Variants of a minibinder against a Pseudomonas tail fiber assembly protein

The target is a tail fiber assembly protein from Pseudomonas.

Target sequence: MPYAITPTGWRAINPEMELLEGETFVEEIPQSLIDGIAEQELLRDTTAILNSRTRLATAQVTALQSRVDAINDAIAGDYALPEEVDEKPLRVASLAAWKKYRVLLGRVTGLPVWPTAPVWPEQPEPYNEETTVARATQS

Starting binder sequence: SDDERLRREFEEGMRRIYALPKGKRLSAFYNFMRSILKLIASLPNVTPAMQRYIAAHLRKALAEFREEAAQ

Computed backbone of the complex, before any changes:
């Protein structure tokens, strides 16, 4: 079965089809091309997971910082609810954990096992603003 | 346990790769690594110790399969 190949891919062709710019005609896909594409796909998948986890960590830090700031404002203004005062240490601890996690994610690409076998830091418990509001109205 | 599931899938996949002709092992290995990566990402309770165990074996196997492909 003939193929048209480039350094980055292949497509099945019939013998009568015209090659595109940069293509080479082959009867079988070279194993080195197959191996290289499989490697690139692994790198792509690993990077996508890192980017997704980093986006989550950034969103969590932003949300937690905003909540801590709101509680601090209420305390400073002398109108914080007892529940908000009790909540603060939990949010501060969670914020610190997510900041640490984001730092550790930034180091994953520097390990010898990257990108083939990355070792992921443990993800902290997610904070949910809607859950926090629901709990406050419940008490 | 998530560690037991990961270990089982890792060991089974490695056996399948070694059953292949030497010239086919490297690409199969990269594709197997993608499945392991996705499995680890989907399992909330995989320990760092298990991840390091898997990573050490994969590094060694990758070096072996690259050498085979270069021949």
């Amino acid at each position: 079965m003939p193929y048209a190949i480039t350094p980055t891919g292949w497509r099945a062709i019939n013998p009568e089809m015209e090659l595109l710019e940069g293509e080479t005609f082959v009867e079988e896909i070279p194993q080195s091309l197959i191996d290289g594409i499989a490697e690139q796909e692994l790198l792509r998948d690993t990077t996508a997971i890192l980017n997704s986890r980093t986006r989550l960590a950034t969103a969590q830090v932003t949300a937690l910082q905003s909540r801590v700031d709101a509680i601090n404002d209420a305390i400073a203004g002398d109108y914080a609810l007892p529940e908000e005062v009790d909540e603060k240490p939990l949010r501060v601890a969670s914020l610190a954990a997510w900041k640490k996690y984001r730092v550790l994610l930034g180091r994953v690409t520097g390990l010898p096992v990257w990108p083939t076998a990355p070792v992921w830091p443990e993800q902290p418990e997610p904070y949910n603003e809607e859950t926090t509001v629901a709990r406050a109205t419940q008490s | 346990s998530d560690d037991e599931r990961l270990r089982r899938e890792f060991e089974e996949g490695m056996r399948r790769i070694y059953a292949l002709p030497k010239g086919k092992r490297l690409s199969a290995f990269y594709n197997f690594m993608r499945s392991i990566l996705k499995l680890i990402a989907s399992l909330p309770n995989v320990t760092p110790a298990m991840q390091r165990y898997i990573a050490a074996h994969l590094r060694k196997a990758l070096a072996e399969f690259r050498e085979e492909a270069a021949q």

Nothing here is measured; structures and outcomes alike are predictions.

1. Y30W/L37Q scores below the starting design, which remains the running best. In binder helix 2, L37 lies against target D45, T46, I49, P118 and W120, whereas glutamine keeps only P118 and a hydrogen bond to W120. Tryptophan at position 30 retains target A38 and E39 but trades L42 for a hydrogen bond to D35, and the binder's hydrogen bonds to target Q31 disappear. Lost nonpolar packing may outweigh the new polar contacts, though the two mutations cannot be judged separately.

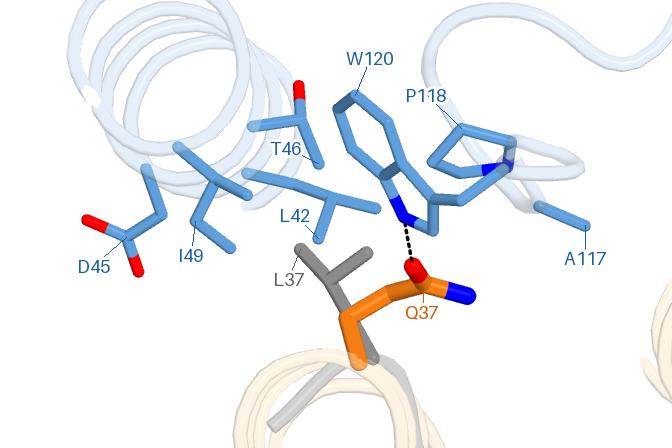
L37Q beside target T46, I49, P118 and W120, with the old side chain in gray, the new one in orange and target residues in blue. Here and below, any dashes link polar atoms that lie close in one sampled model; only those that persist from model to model count as bonds in the text.

2. F32H is computed to be favorable and is carried forward. Neither side chain at this helix 2 position makes lasting contact with the target. Nearby, binder F29 replaces M33 against target T116, so the effect may be indirect, but the contacts do not establish a cause.

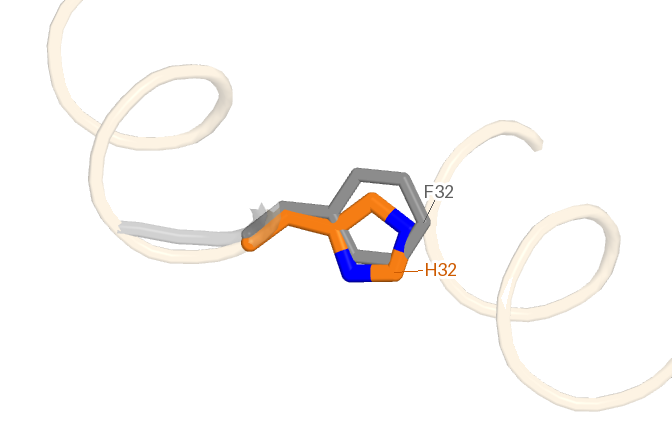
F32H, with no target residue near enough to be drawn.

3. With S27D, computed binding goes down sharply. The serine in helix 2 fits against target I34 and D35 and makes a backbone hydrogen bond with D35. The variant cannot be placed reliably on the target, so its contacts are unknown. A plausible difficulty is that a larger, negative side chain would crowd the acidic D35.

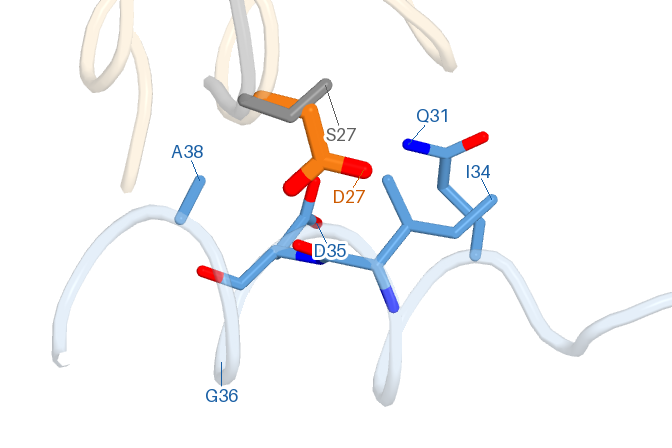
S27D, with the variant laid onto the earlier design's pose, beside target Q31, I34 and D35.

4. S27E scores far below the running best. Glutamate keeps none of the serine's contacts with target I34 and D35, and neighboring binder L26 also leaves D35, while binder Y30 shifts toward it. Since acids of both lengths fare badly, the site appears to suit a small, uncharged residue, although size and charge are not tested apart.

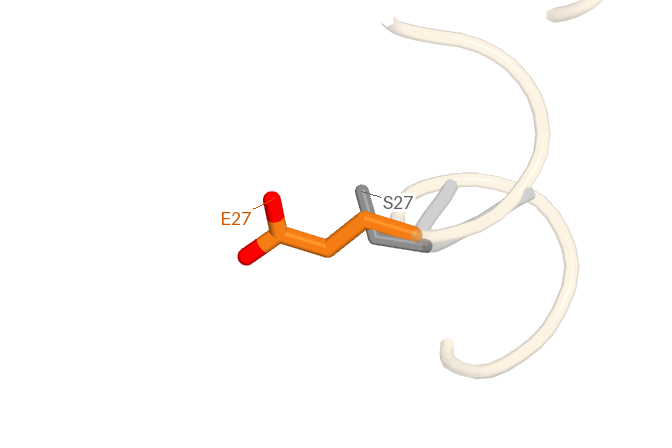
S27E, with the old binder laid onto the new pose and no target residue near enough to be drawn.

5. L26V/Q51F is computed to be strongly unfavorable. Valine in helix 2 still touches target D35, as leucine does. In helix 3, phenylalanine rests against target V119 and W120 but cannot replace the hydrogen bond from Q51 to the W120 backbone. Binder L37 and L62 also lose target P118 and T116, respectively. A poorer fit to this target loop is a reasonable explanation, but neither mutation is isolated.

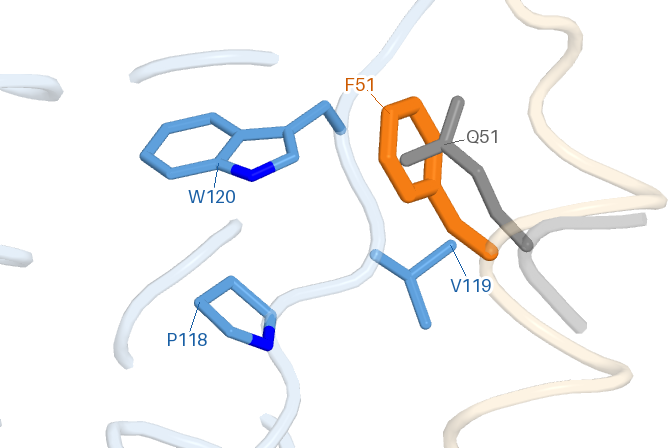
Q51F beside target P118, V119 and W120.

6. L58F leaves computed binding about unchanged and is not kept. Leucine in helix 3 touches target A117, and the larger ring reaches T116 as well. Binder F29 and L62 meanwhile lose T116, suggesting that the added bulk only redistributes the packing.

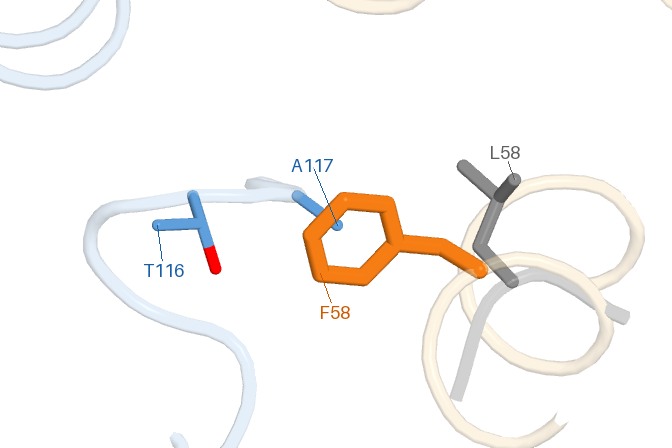
L58F beside target T116 and A117.

7. Computed binding goes down steeply with A69H. Alanine, near the end of helix 3, only grazes target D35. Histidine forms a hydrogen bond to D35 and leans against target Q31, while binder F29 loses target T116. These changes do not readily explain so large a drop, and they show that a new hydrogen bond need not improve a design.

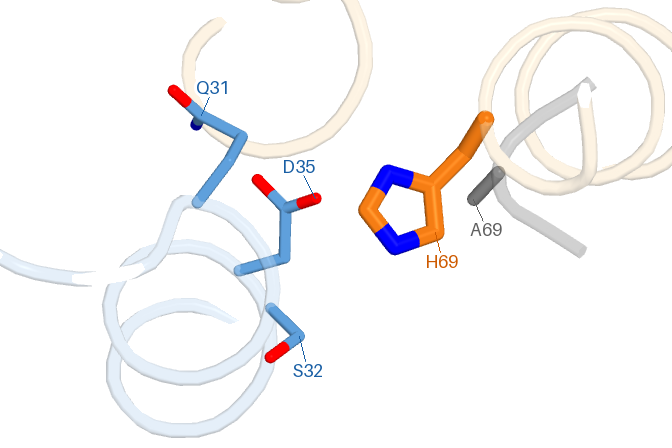
A69H beside target Q31, S32 and D35.

8. Y30L scores below the running best. Both side chains extend from helix 2 to target A38 and E39, so the partners are the same. A flat aromatic ring may cover this stretch of target helix better than branched leucine does.

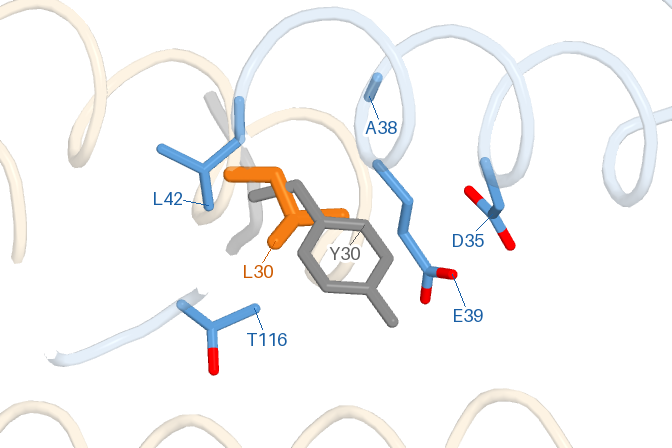
Y30L beside target D35, A38, E39 and L42.

9. R34H is computed to be unfavorable by a wide margin. Arginine in helix 2 lies along target E41 and L42 and forms salt bridges with E41 and D45. Histidine touches the same residues, but a hydrogen bond to D45 takes the place of the salt bridges. Binder M33 also loses target L42, and binder L37 loses target P118. The cost could come from the missing charge or from a rigid ring that unsettles its neighbors.

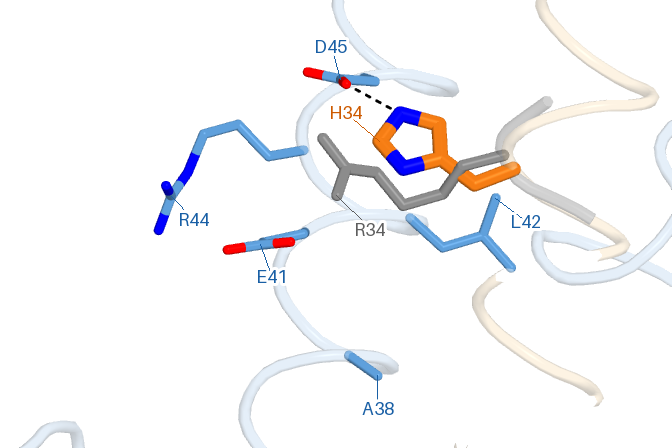
R34H beside target E41, L42, R44 and D45.

10. I40N/P48Q scores above the running best, and both mutations join F32H. Position 40 in helix 2 only skims target W120, before and after. In helix 3, P48 has no lasting contact in the preceding design, whereas glutamine lies against target V119 and forms a hydrogen bond to the W120 backbone. Loops often leave backbone groups free to pair with an amide, which makes this a plausible source of the gain, though the pair is tested only together.

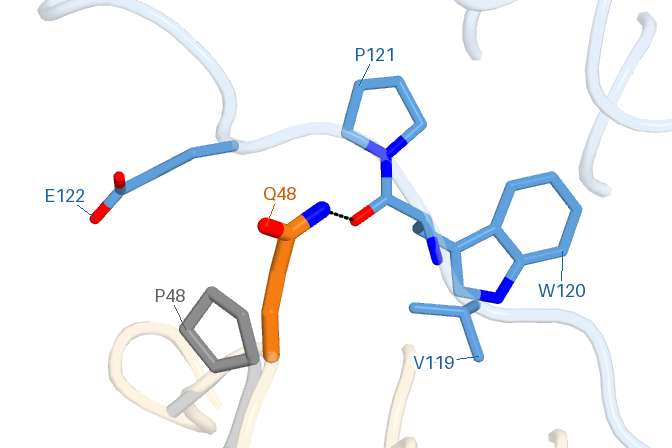
P48Q beside target V119, W120, P121 and E122.

11. With L37F/L58F, computed binding goes down, and both leucines stay. The ring at position 37 keeps target T46 and P118 but exchanges D45 and I49 for L42, T116 and A117. Position 58 keeps target A117 and loses T116, and binder S27 loses its hydrogen bond to target Q31. Because L58F alone is neutral in an earlier background, the likelier cause is L37F, whose ring may fit poorly between the target's helix and loop.

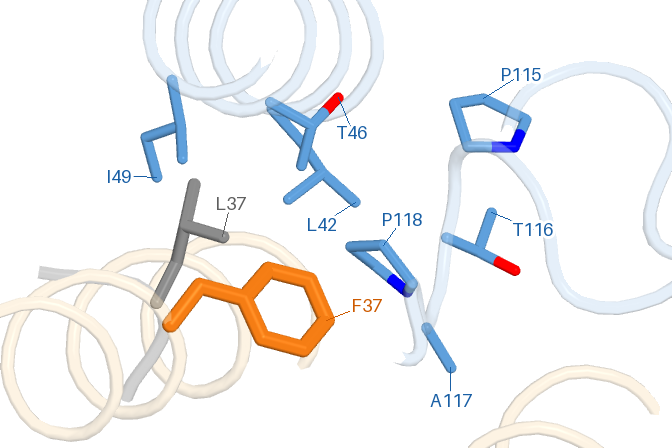
L37F beside target L42, T46, I49, T116, A117 and P118.

12. R34V scores level with the running best, which keeps arginine. Valine forms no salt bridges but still rests against target E41 and L42, and binder F29 regains target T116. The charge therefore seems dispensable. By inference, the penalty for histidine here owes more to its shape or polarity, and to the packing lost around it, than to the missing salt bridges.

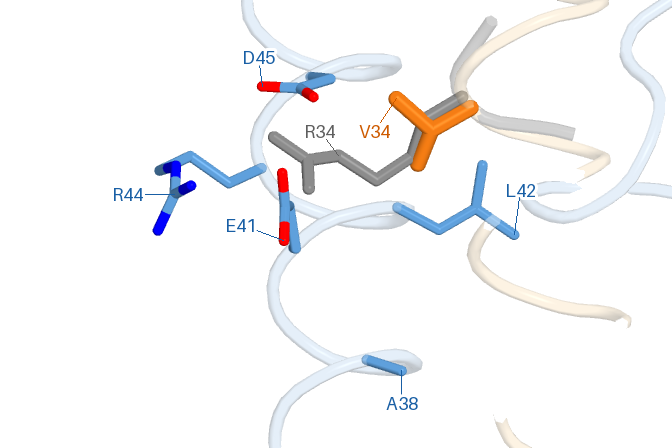
R34V beside target E41, L42, R44 and D45.

13. A69R is computed to be roughly neutral and is not carried forward. Where alanine hardly reaches target D35, arginine lies against it and forms a salt bridge, and binder F29 picks up target T116. Surface ion pairs often yield little because both charges must shed water. Size alone seems not to explain the A69H result, since this long, flexible side chain is tolerated.

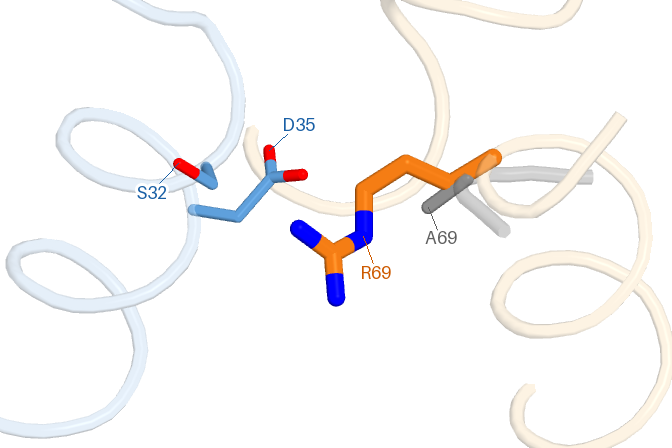
A69R beside target S32 and D35.

14. Computed binding goes up with L58A, which enters the running best. Leucine touches target T116 and A117, while alanine only brushes A117. In its place, binder F29 reaches T116, and binder M33 reaches both T116 and A117. Trimming helix 3 may allow the target loop to settle against these nonpolar side chains of helix 2, a reading consistent with the lack of benefit from phenylalanine at position 58.

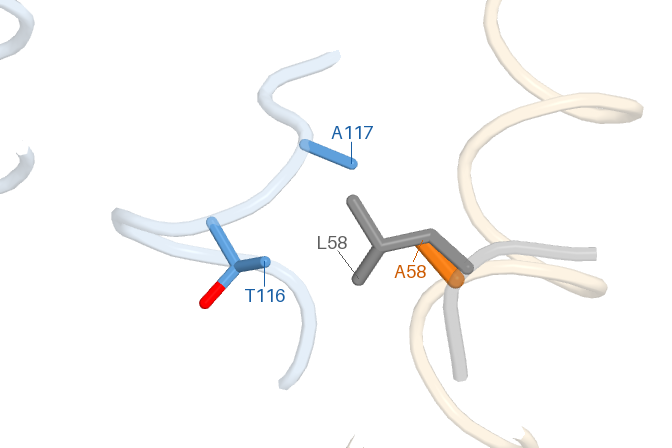
L58A beside target T116 and A117.

15. F29R scores below the running best. Phenylalanine in helix 2 rests on target T116, whereas arginine finds no stable partner. Binder M33 loses T116 too, although binder L37 gains target W120. The threonine, with its methyl group, probably sits better against a nonpolar ring than beside a mobile, charged chain.

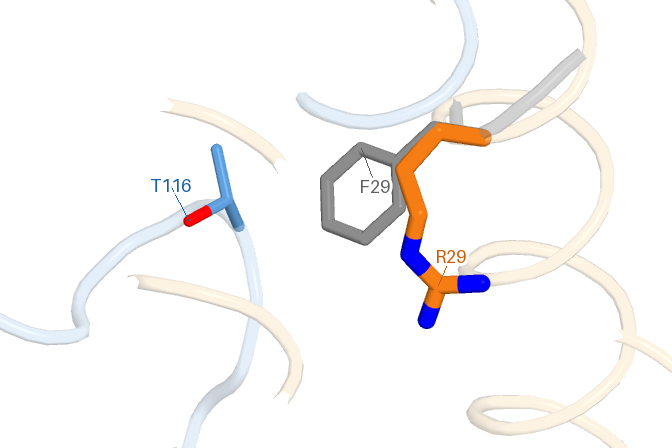
F29R beside target T116.

16. Y30F/Q51A makes little difference to computed binding and is not kept. Phenylalanine preserves the tyrosine's contacts with target A38 and E39, suggesting that the ring matters more than the hydroxyl. Alanine still touches target V119 but gives up the hydrogen bond to the W120 backbone, and binder Q48 loses its packing against V119. That bond may be expendable while Q48 binds the same backbone, though the two mutations could also offset each other.

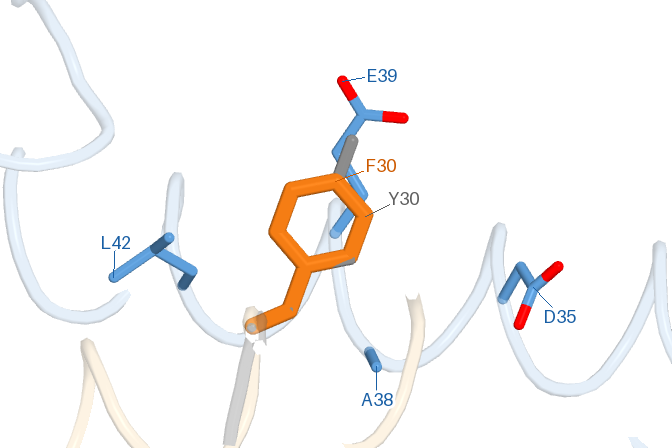
Y30F beside target D35, A38, E39 and L42.

17. N40S scores about the same as the running best, so asparagine stays. Its marginal contact with target W120 disappears with serine, which suggests that position 40 contributes little directly to the interface.

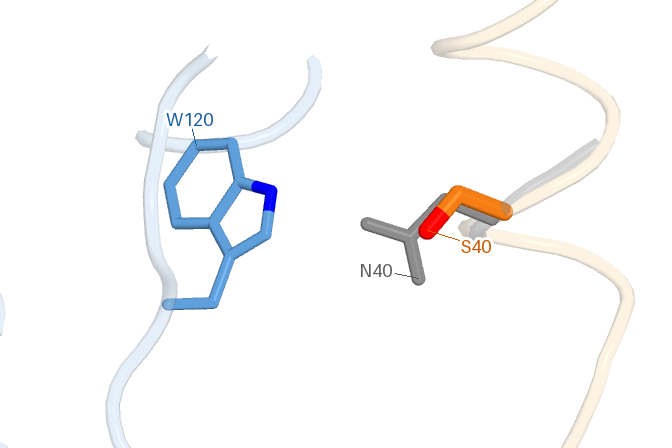
N40S beside target W120.

18. K24Q is computed to be about neutral, and lysine is retained. Early in helix 2, K24 forms a hydrogen bond to target Q31, which glutamine scarcely reaches. Such a bond at the edge of an interface competes with water and is probably worth little.

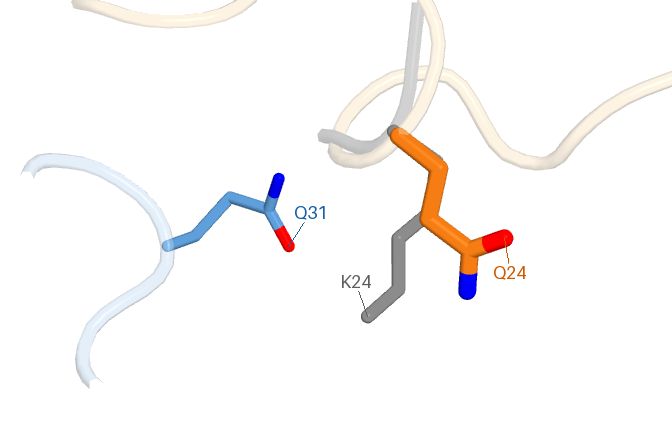
K24Q beside target Q31.

19. With G23Y, computed binding holds roughly steady, and the running best is unchanged. Glycine in helix 2 makes only glancing contact with target Q31. Tyrosine lies against Q31, but binder K24 loses its hydrogen bond there, so one modest interaction may simply replace another.

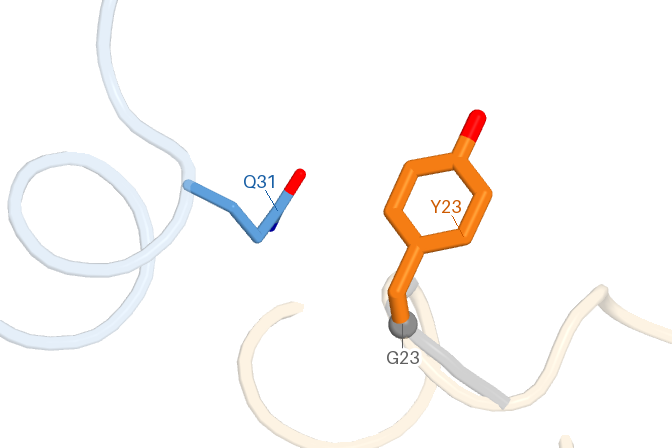
G23Y beside target Q31.

The best design overall carries F32H/I40N/P48Q/L58A. It scores far above the starting design, and its interface is predicted with confidence.

Final binder sequence: SDDERLRREFEEGMRRIYALPKGKRLSAFYNHMRSILKLNASLPNVTQAMQRYIAAHARKALAEFREEAAQ

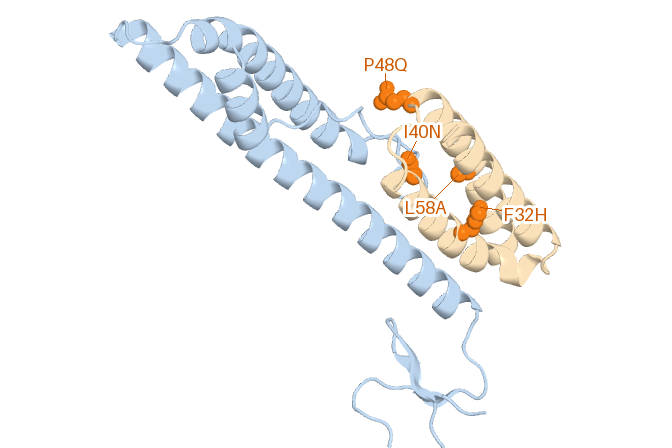
The whole final complex, with the target in pale blue, the binder in pale orange and the side chains that differ from the start as orange spheres.

Against this target, the predictions favor a binder that fits closely to both the helical surface from Q31 to I49 and the loop from P112 to W120. Binder helix 2 carries much of the interface. It does best with a small, uncharged serine at 27 against target I34 and D35, tyrosine or probably phenylalanine at 30 over target A38 and E39, and leucine at 37 between the target's helix and P118. Position 34 accepts arginine or valine, both of which lie against target E41 and L42.

At the target loop, the predictions favor nonpolar binder F29 and M33 against T116, with alanine at 58 apparently leaving them room. Glutamines at binder 48 and 51 reach the target's W120 backbone, although the bond from 51 may be dispensable. Histidine is preferred to phenylalanine at 32 for reasons the contacts leave open. The binder substitutions to avoid are acids at 27, arginine at 29, leucine at 30 and histidine at 34 or 69, along with the pairs Y30W/L37Q, L26V/Q51F and L37F/L58F. Extra contacts at the rim, from tyrosine at 23 or arginine at 69, bring no predicted gain.